# Nanobody swaps against a DUF559 domain

A helical glutamine sat at the heart of this site on the DUF559 domain-containing protein from a Chlorobiota bacterium, with a tyrosine next to it and serines on either side. All structures and binding changes described here were predicted by computer, and none was measured in the lab.

Target: MIKSIKYSIHGIELKQRTIHLPLPSKEQKLRARGLRNNGVLSEVIFWRHVKSGAFHGIDFHRQQCIGPFIVDFYIRSFGVVIELDGAGHIGKYEYDKRRDEFLRSMNLHVIHIPSNVVVTAPESALQYVESELIEKYGIRT

Starting nanobody: QVQLVESGGALVQPGGSLRLSCAASGFTSNSYSIRWYRQAPGKEREWVAGMHILLGKISYEDSVKGRFTISRDDARNTVYLQMNSLKPEDTAVYYCNVLLNRIYWGQGTQVTVSS

Backbone model:
Amino acid sequence: MIKSIKYSIHGIELKQRTIHLPLPSKEQKLRARGLRNNGVLSEVIFWRHVKSGAFHGIDFHRQQCIGPFIVDFYIRSFGVVIELDGAGHIGKYEYDKRRDEFLRSMNLHVIHIPSNVVVTAPESALQYVESELIEKYGIRT
Amino acid sequence: QVQLVESGGALVQPGGSLRLSCAASGFTSNSYSIRWYRQAPGKEREWVAGMHILLGKISYEDSVKGRFTISRDDARNTVYLQMNSLKPEDTAVYYCNVLLNRIYWGQGTQVTVSS
């Protein structure tokens, strides 16, 4: 028997979708592992709030490889990328532009959250994710 | 007690403008989203525009982008929806809601665009 997983946020049922991702190279897998083992504070705080289904039972993946890029968090059930933007991204405008263009070409939705908000107001960051998922994938109830 | 009061709905001619207000009270957090929805007769309620207060993120449904503008008066905890170039298909009951620890809805305000 195949189990049907149903997600909802505050009583709003969410419509899932499937995005097929390219397989990562060995080099990308090693780099992603390094990023997970050396995560910055904002990523650690965000992960603590979403790991193990803590965010409405929805699965998050850290440092997900998508084509040539590694994204901070990925929600497989909706094809959603979450990027925690901080000062460490200064001087990476062209890389970020290319990554966002690639992700958009894959029909992925990208959510950008300032890292300082994640650190100082994690509930606000999570509420923003809730708002985005409801607006994009909410089914009338 | 969270309370939302919409106001500003009226009868206007096509091409006209109208400003809706949503006054929110009964909570102390800046960690919320306030959104506008509308429901035309015989149709499902649809999302129109939203604002995340702390992050300052604003978004619009495609059919209203460029015509509608969401804004906020920080001192009054009030969110506005400025609606320009109104069309008959914008006729609906407009609701605001707040996403906080759950979703809270206002009572709605009627907007009618007719000659």
């Amino acid at each position: 028997m195949i189990k049907s997983i149903k997600y909802s946020i505050h009583g709003i049922e969410l419509k899932q979708r499937t995005i097929h991702l390219p397989l990562p190279s060995k080099e990308q897998k090693l780099r992603a592992r390094g990023l997970r083992n050396n995560g910055v504070l904002s990523e650690v705080i965000f992960w603590r709030h979403v790991k193990s289904g803590a965010f409405h039972g929805i699965d998050f993946h850290r440092q997900q490889c998508i084509g040539p890029f590694i994204v901070d968090f990925y929600i497989r059930s909706f094809g959603v990328v979450i990027e925690l933007d901080g000062a460490g991204h200064i001087g990476k405008y062209e890389y970020d532009k290319r990554r966002d263009e690639f992700l958009r070409s894959m029909n992925l939705h990208v959510i950008h959250i300032p890292s300082n908000v994640v650190v100082t107001a994690p509930e606000s960051a999570l509420q923003y994710v809730e708002s985005e998922l409801i607006e994009k994938y909410g089914i009338r109830t | 007690q969270v309370q939302l009061v919409e106001s500003g709905g009226a009868l206007v001619q096509p091409g006209g403008s109208l400003r809706l207000s949503c006054a929110a009270s009964g909570f102390t957090s800046n960690s919320y989203s306030i959104r506008w929805y509308r429901q035309a007769p015989g149709k499902e309620r649809e999302w129109v525009a939203g604002m995340h207060i702390l992050l300052g993120k604003i978004s619009y449904e495609d059919s209203v982008k460029g015509r509608f503008t969401i804004s906020r008066d920080d001192a009054r905890n009030t969110v506005y929806l400025q609606m320009n170039s109104l069309k008959p298909e914008d006729t609906a009951v407009y609701y605001c809601n707040v996403l906080l620890n759950r979703i809270y809805w206002g009572q709605g305000t009627q907007v009618t665009v007719s000659s």

Numbering runs sequentially along each chain and follows no antibody scheme. Swaps are always in the binder, and each mutant was made from and compared with the template, the best design up to that point.

## 1. L99Q

L99Q appeared inconsequential for predicted binding, and the template stood. In CDR3, Leu99 had packed against the target's His10, Gln127, Glu130 and Ser131. Glutamine stayed against His10 and Ser131 but hydrogen-bonded to Gln127 and Glu130. The new polar contacts may simply have offset the lost packing.

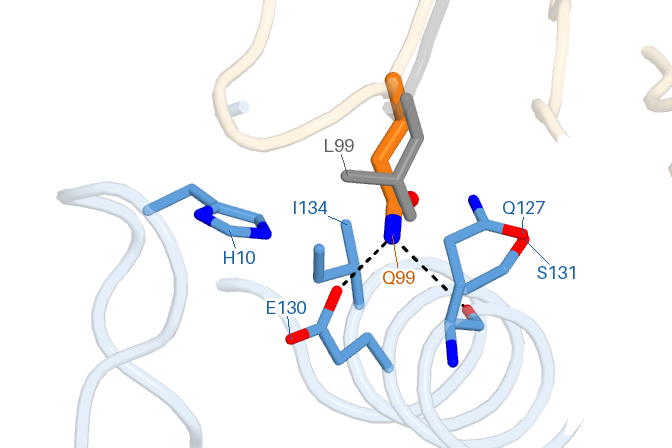
L99Q near the target's His10, Gln127, Glu130 and Ser131, with the old side chain gray, the new one orange and target residues blue. In every panel, a dashed line is a polar contact in that particular model; the text counts only contacts that most of the models share.

## 2. Y32N, H52N and L54Y

With Y32N, H52N and L54Y introduced, predicted affinity fell sharply, and no reliable pose emerged. Tyr32 in CDR1 and Leu54 in CDR2 had only grazed the target, whereas His52 in CDR2 had hydrogen-bonded to its Ser124 and Gln127 and packed against its Tyr128. Losing that ring was a plausible cause, though no swap was isolated.

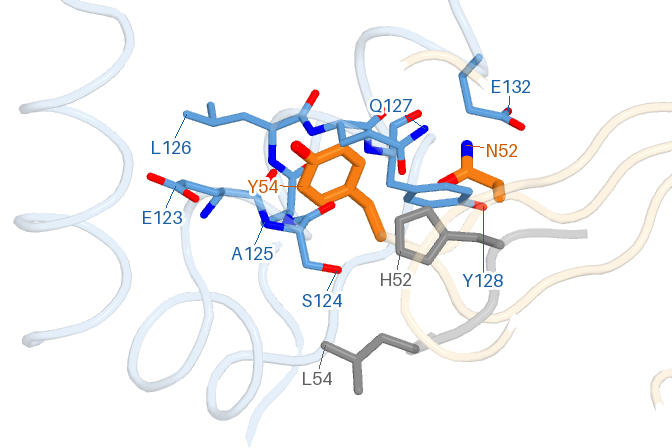
H52N and L54Y, overlaid on the template's pose, near the target's Ser124, Gln127 and Tyr128.

## 3. L54Y

Swapping in L54Y alone gave a stronger predicted binder, which became the template. Leucine had scarcely reached the target's Ala121 and Ser124, while tyrosine packed against both and against Val117. The longer, flat side chain probably covered a patch of small residues that leucine left exposed. This swap alone therefore could not explain the previous mutant's decline.

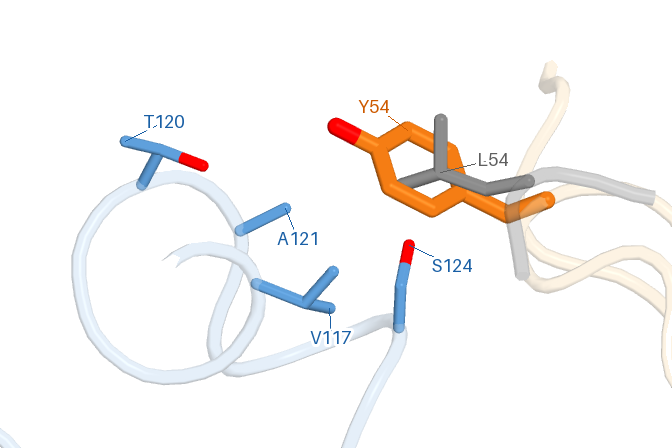
L54Y beside the target's Val117, Thr120, Ala121 and Ser124.

## 4. S33A, R102G and I103L

S33A, R102G and I103L together appeared highly beneficial to predicted binding, and all were carried into the new template. In CDR1, Ala33 gave up serine's hydrogen bonds to the target's Gln127 and Ser131. Other binder residues took up these partners: the backbones of Ser31 and Tyr32 bonded to Gln127, and Arg35 to Ser131.

In CDR3, position 102 only brushed the target's His10 before and after, while Leu103 kept the packing on His10 and Ile12 and added Ile134. Better seating of CDR1 and broader hydrophobic contact may both have helped, but no single swap could be credited.

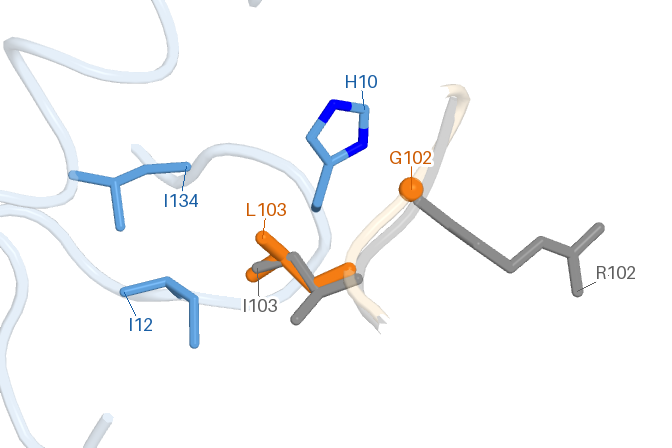
I103L and R102G with the target's His10, Ile12 and Ile134.

## 5. Y32I, Y54L and L103P

With Y32I, Y54L and L103P introduced, modelled affinity dropped steeply, leaving no dependable pose. Y54L undid the earlier gain beside the target's Val117, and proline replaced a leucine that had reached its Ile12 and Ile134. Tyr32 had bonded to Gln127 through its backbone, which a beta-branched isoleucine might have repositioned. Their separate effects were unresolved.

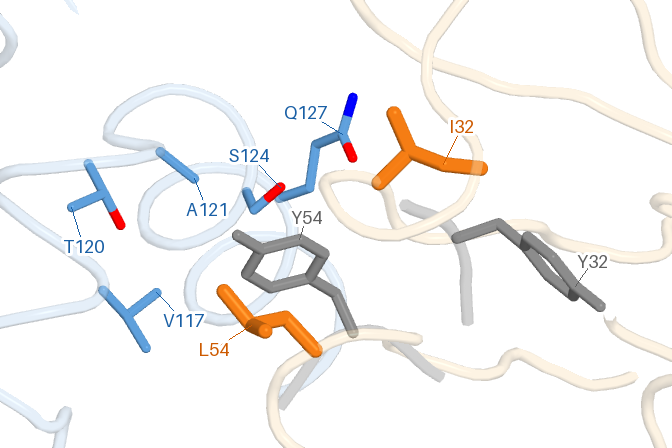
Y54L and Y32I with the target's Val117, Ala121, Ser124 and Gln127.

## 6. Y54W, L99W and G102Y

Swapping in Y54W, L99W and G102Y produced a much weaker predicted binder that could not be placed with confidence. Each swap added bulk: over the target's Val117 and Ala121, against its Gln127, Glu130 and Ser131, and near its His10, respectively. Crowding at any of these spots could have been responsible.

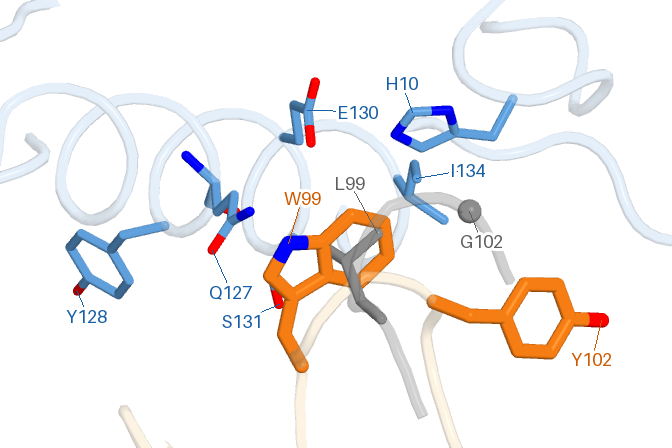
L99W and G102Y near the target's His10, Gln127, Glu130 and Ser131.

## 7. H52F, L55I and K57S

H52F, L55I and K57S appeared severely detrimental to predicted binding, with no credible pose. All three original CDR2 residues had packed against the target's Tyr128. Phenylalanine could not reproduce histidine's hydrogen bond to Gln127, isoleucine branched differently from leucine, and serine lacked lysine's reach. Together they may have dismantled the cradle around Tyr128.

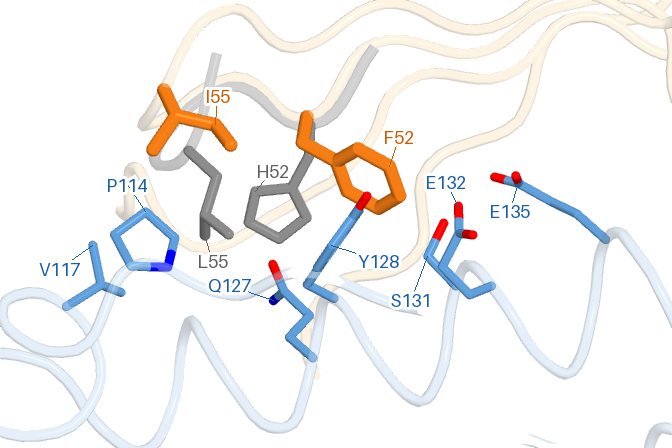
L55I and H52F, superimposed on the template's pose, near the target's Val117, Gln127 and Tyr128.

## 8. L100P

With L100P introduced, computed affinity fell a long way. The backbone of Leu100 in CDR3 had hydrogen-bonded to the target's Gln127, whereas proline packed against His10 instead. The pose shifted, and the binder's Ser31 and Tyr32 also lost their backbone bonds to Gln127. Proline lacks an amide hydrogen and restricts the backbone, either of which could have undone this network.

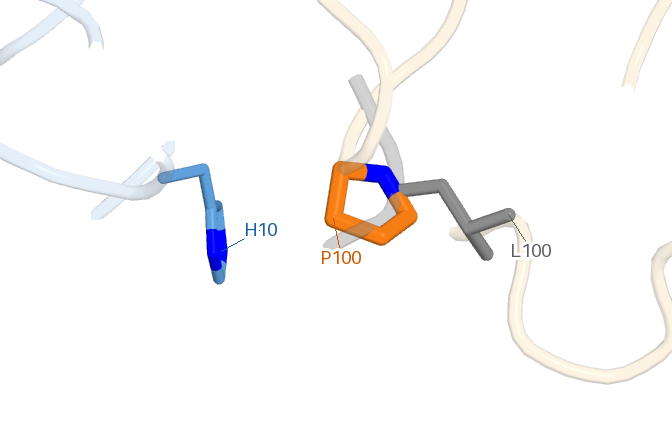
L100P beside the target's His10, with the template laid onto the mutant's pose.

## 9. K57F, L99Q and N101Y

Swapping in K57F, L99Q and N101Y left a far weaker predicted binder with no trustworthy pose. Lys57 had rested on the target's Tyr128, Leu99 against its Gln127, Glu130 and Ser131, and Asn101 of CDR3 lightly on its His10. L99Q had been neutral alone, so suspicion fell on the new aromatics, although that test had used an earlier template.

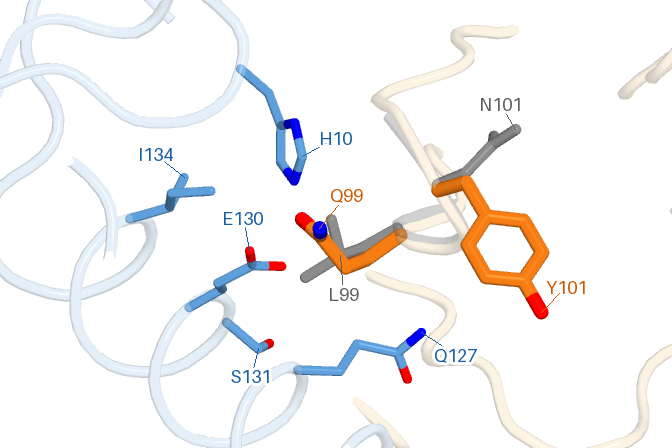
L99Q and N101Y, overlaid on the template's pose, near the target's His10, Gln127 and Glu130.

## 10. L99Y

L99Y appeared strongly detrimental to predicted binding. Tyrosine kept leucine's packing partners, reached the target's His10 and Ile134, and hydrogen-bonded to Gln127 and Glu130. Elsewhere, however, the binder's Tyr32 lost its backbone bond to Gln127, and Leu55 left Ser124. The ring may have wedged neighbouring contacts apart, which would fit the tolerance for the slimmer glutamine.

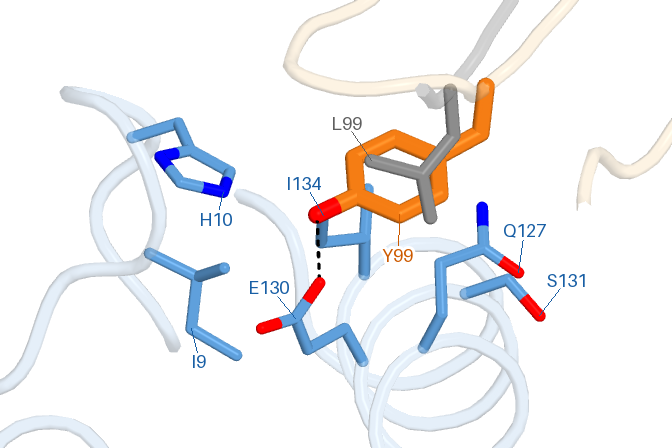
L99Y among the target's His10, Gln127, Glu130, Ser131 and Ile134.

## 11. G102D

With G102D introduced, predicted affinity held about steady, and the template kept glycine. Aspartate likewise only skimmed the target's His10, suggesting that position 102 lay at the interface's edge. The binder's framework Glu44 lost its packing on the target's Arg140 without evident cost.

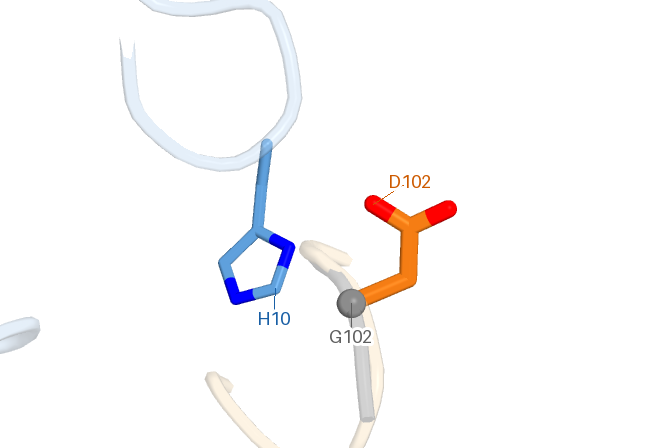
G102D next to the target's His10.

## 12. R35K

Swapping in R35K gave a weaker predicted binder. Like arginine, lysine at this CDR1 position hydrogen-bonded to the target's Ser131 and formed a salt bridge with Glu135. Glu44 again left Arg140, but that had been harmless before, so the contacts did not explain the decline. Arginine's broader guanidinium group may have spanned its partners with better geometry.

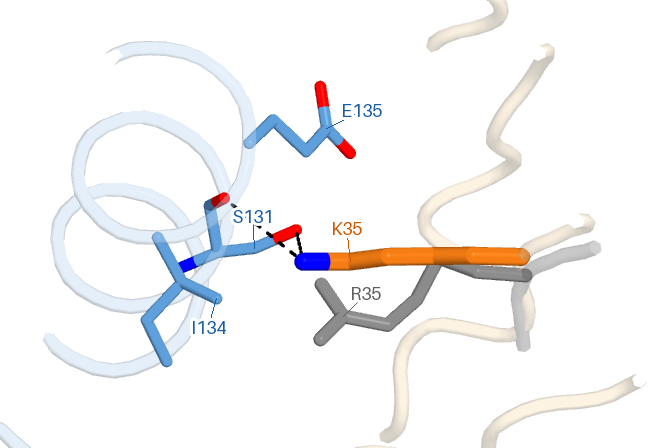
R35K facing the target's Ser131, Ile134 and Glu135.

## 13. S31R, Y54H and L55F

S31R, Y54H and L55F appeared very damaging to predicted binding. Arg31 kept the backbone bond to the target's Gln127 but lost serine's hydrogen bond to Ser124. His54 bonded to Ser124 but no longer covered Ala121, and Phe55 extended to Ile113 and Pro114. The binder's Leu103 also lost Ile134. The added reach apparently did not compensate, though blame could not be divided.

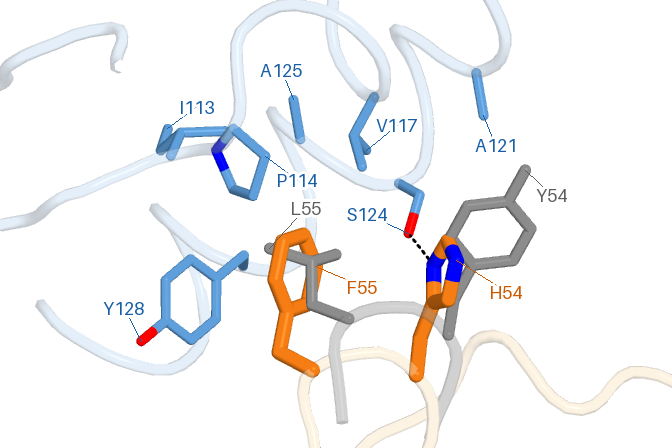
L55F and Y54H with the target's Ile113, Pro114, Val117, Ala121, Ser124 and Tyr128.

## 14. R35Y, H52W and L99H

With R35Y, H52W and L99H introduced, expected affinity fell heavily, and the binder adopted a different pose. Tyr35 and His99 lay against the target around the His112 strand, while Trp52 packed on Val117 and Tyr128. Position 35 had lost its salt bridge to Glu135, and position 52 its hydrogen bond to Gln127. These losses may together have released the original orientation.

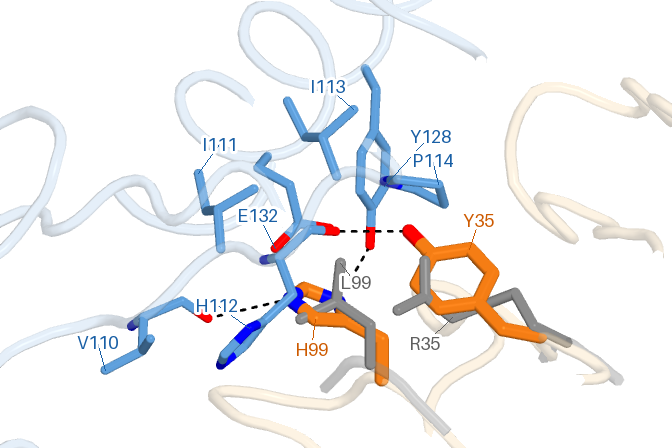
L99H and R35Y near the target's Ile111, His112, Pro114 and Tyr128, with the template laid onto the mutant's pose.

## 15. Y54W

Swapping in Y54W alone made a far weaker predicted binder, without a convincing pose. Tyrosine had fitted against the target's Val117, Ala121 and Ser124, and the wider indole was perhaps too large there. This swap could by itself have accounted for the sixth mutant's decline, leaving its companions unjudged.

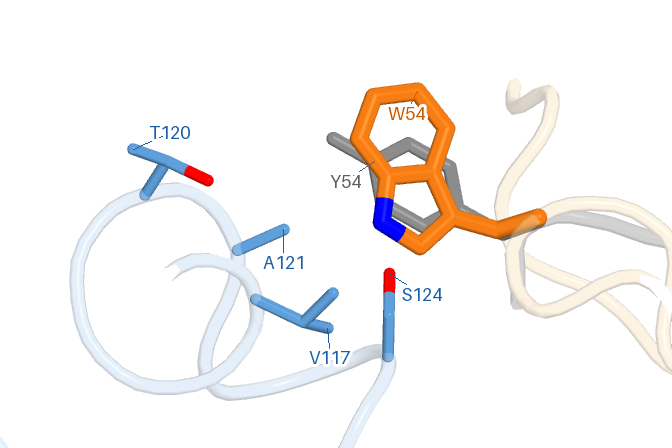
Y54W beside the target's Val117, Thr120, Ala121 and Ser124.

## What this target wants from a binder

The best design was the fourth mutant, carrying S33A, L54Y, R102G and I103L. It had a confidently modelled interface and was predicted to bind far better than the start.

Final nanobody: QVQLVESGGALVQPGGSLRLSCAASGFTSNSYAIRWYRQAPGKEREWVAGMHIYLGKISYEDSVKGRFTISRDDARNTVYLQMNSLKPEDTAVYYCNVLLNGLYWGQGTQVTVSS

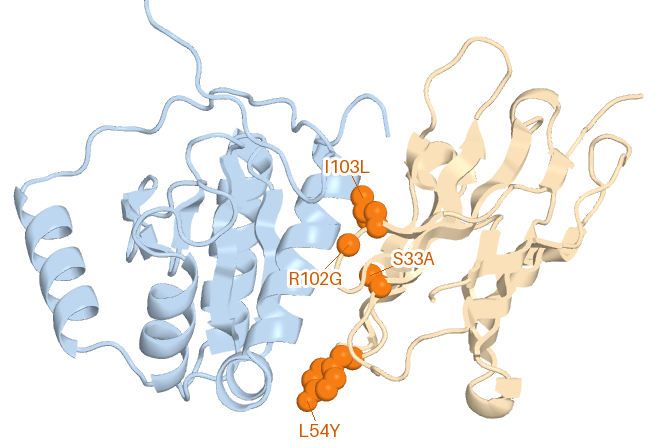
The final complex, with the target pale blue, the binder pale orange and side chains that differ from the start as orange spheres.

The predictions favored a binder built around the target's Gln127, with hydrogen bonds from His52 and the backbones of Ser31, Tyr32 and Leu100. On one side, they preferred tyrosine at 54 to leucine or tryptophan for covering Val117, Ala121 and Ser124. His52, Leu55 and Lys57 enclosed the target's Tyr128, although none was varied alone.

On the other side, they preferred arginine to lysine at 35 for engaging Ser131 and Glu135, with the framework's Trp47 also against Glu135. Position 99 suited a medium-sized side chain: leucine or, on the starting template, glutamine. Alanine at 33 and a hydrophobic leucine at 103, facing the target's His10, Ile12 and Ile134, were supported only as part of a joint change. Position 102 accepted glycine or aspartate.

The clearest swaps to avoid, by these predictions, were proline at 100, tyrosine at 99 and tryptophan at 54. Extra contacts were no guarantee of better predicted binding, especially when the backbone bonds to Gln127 were disturbed.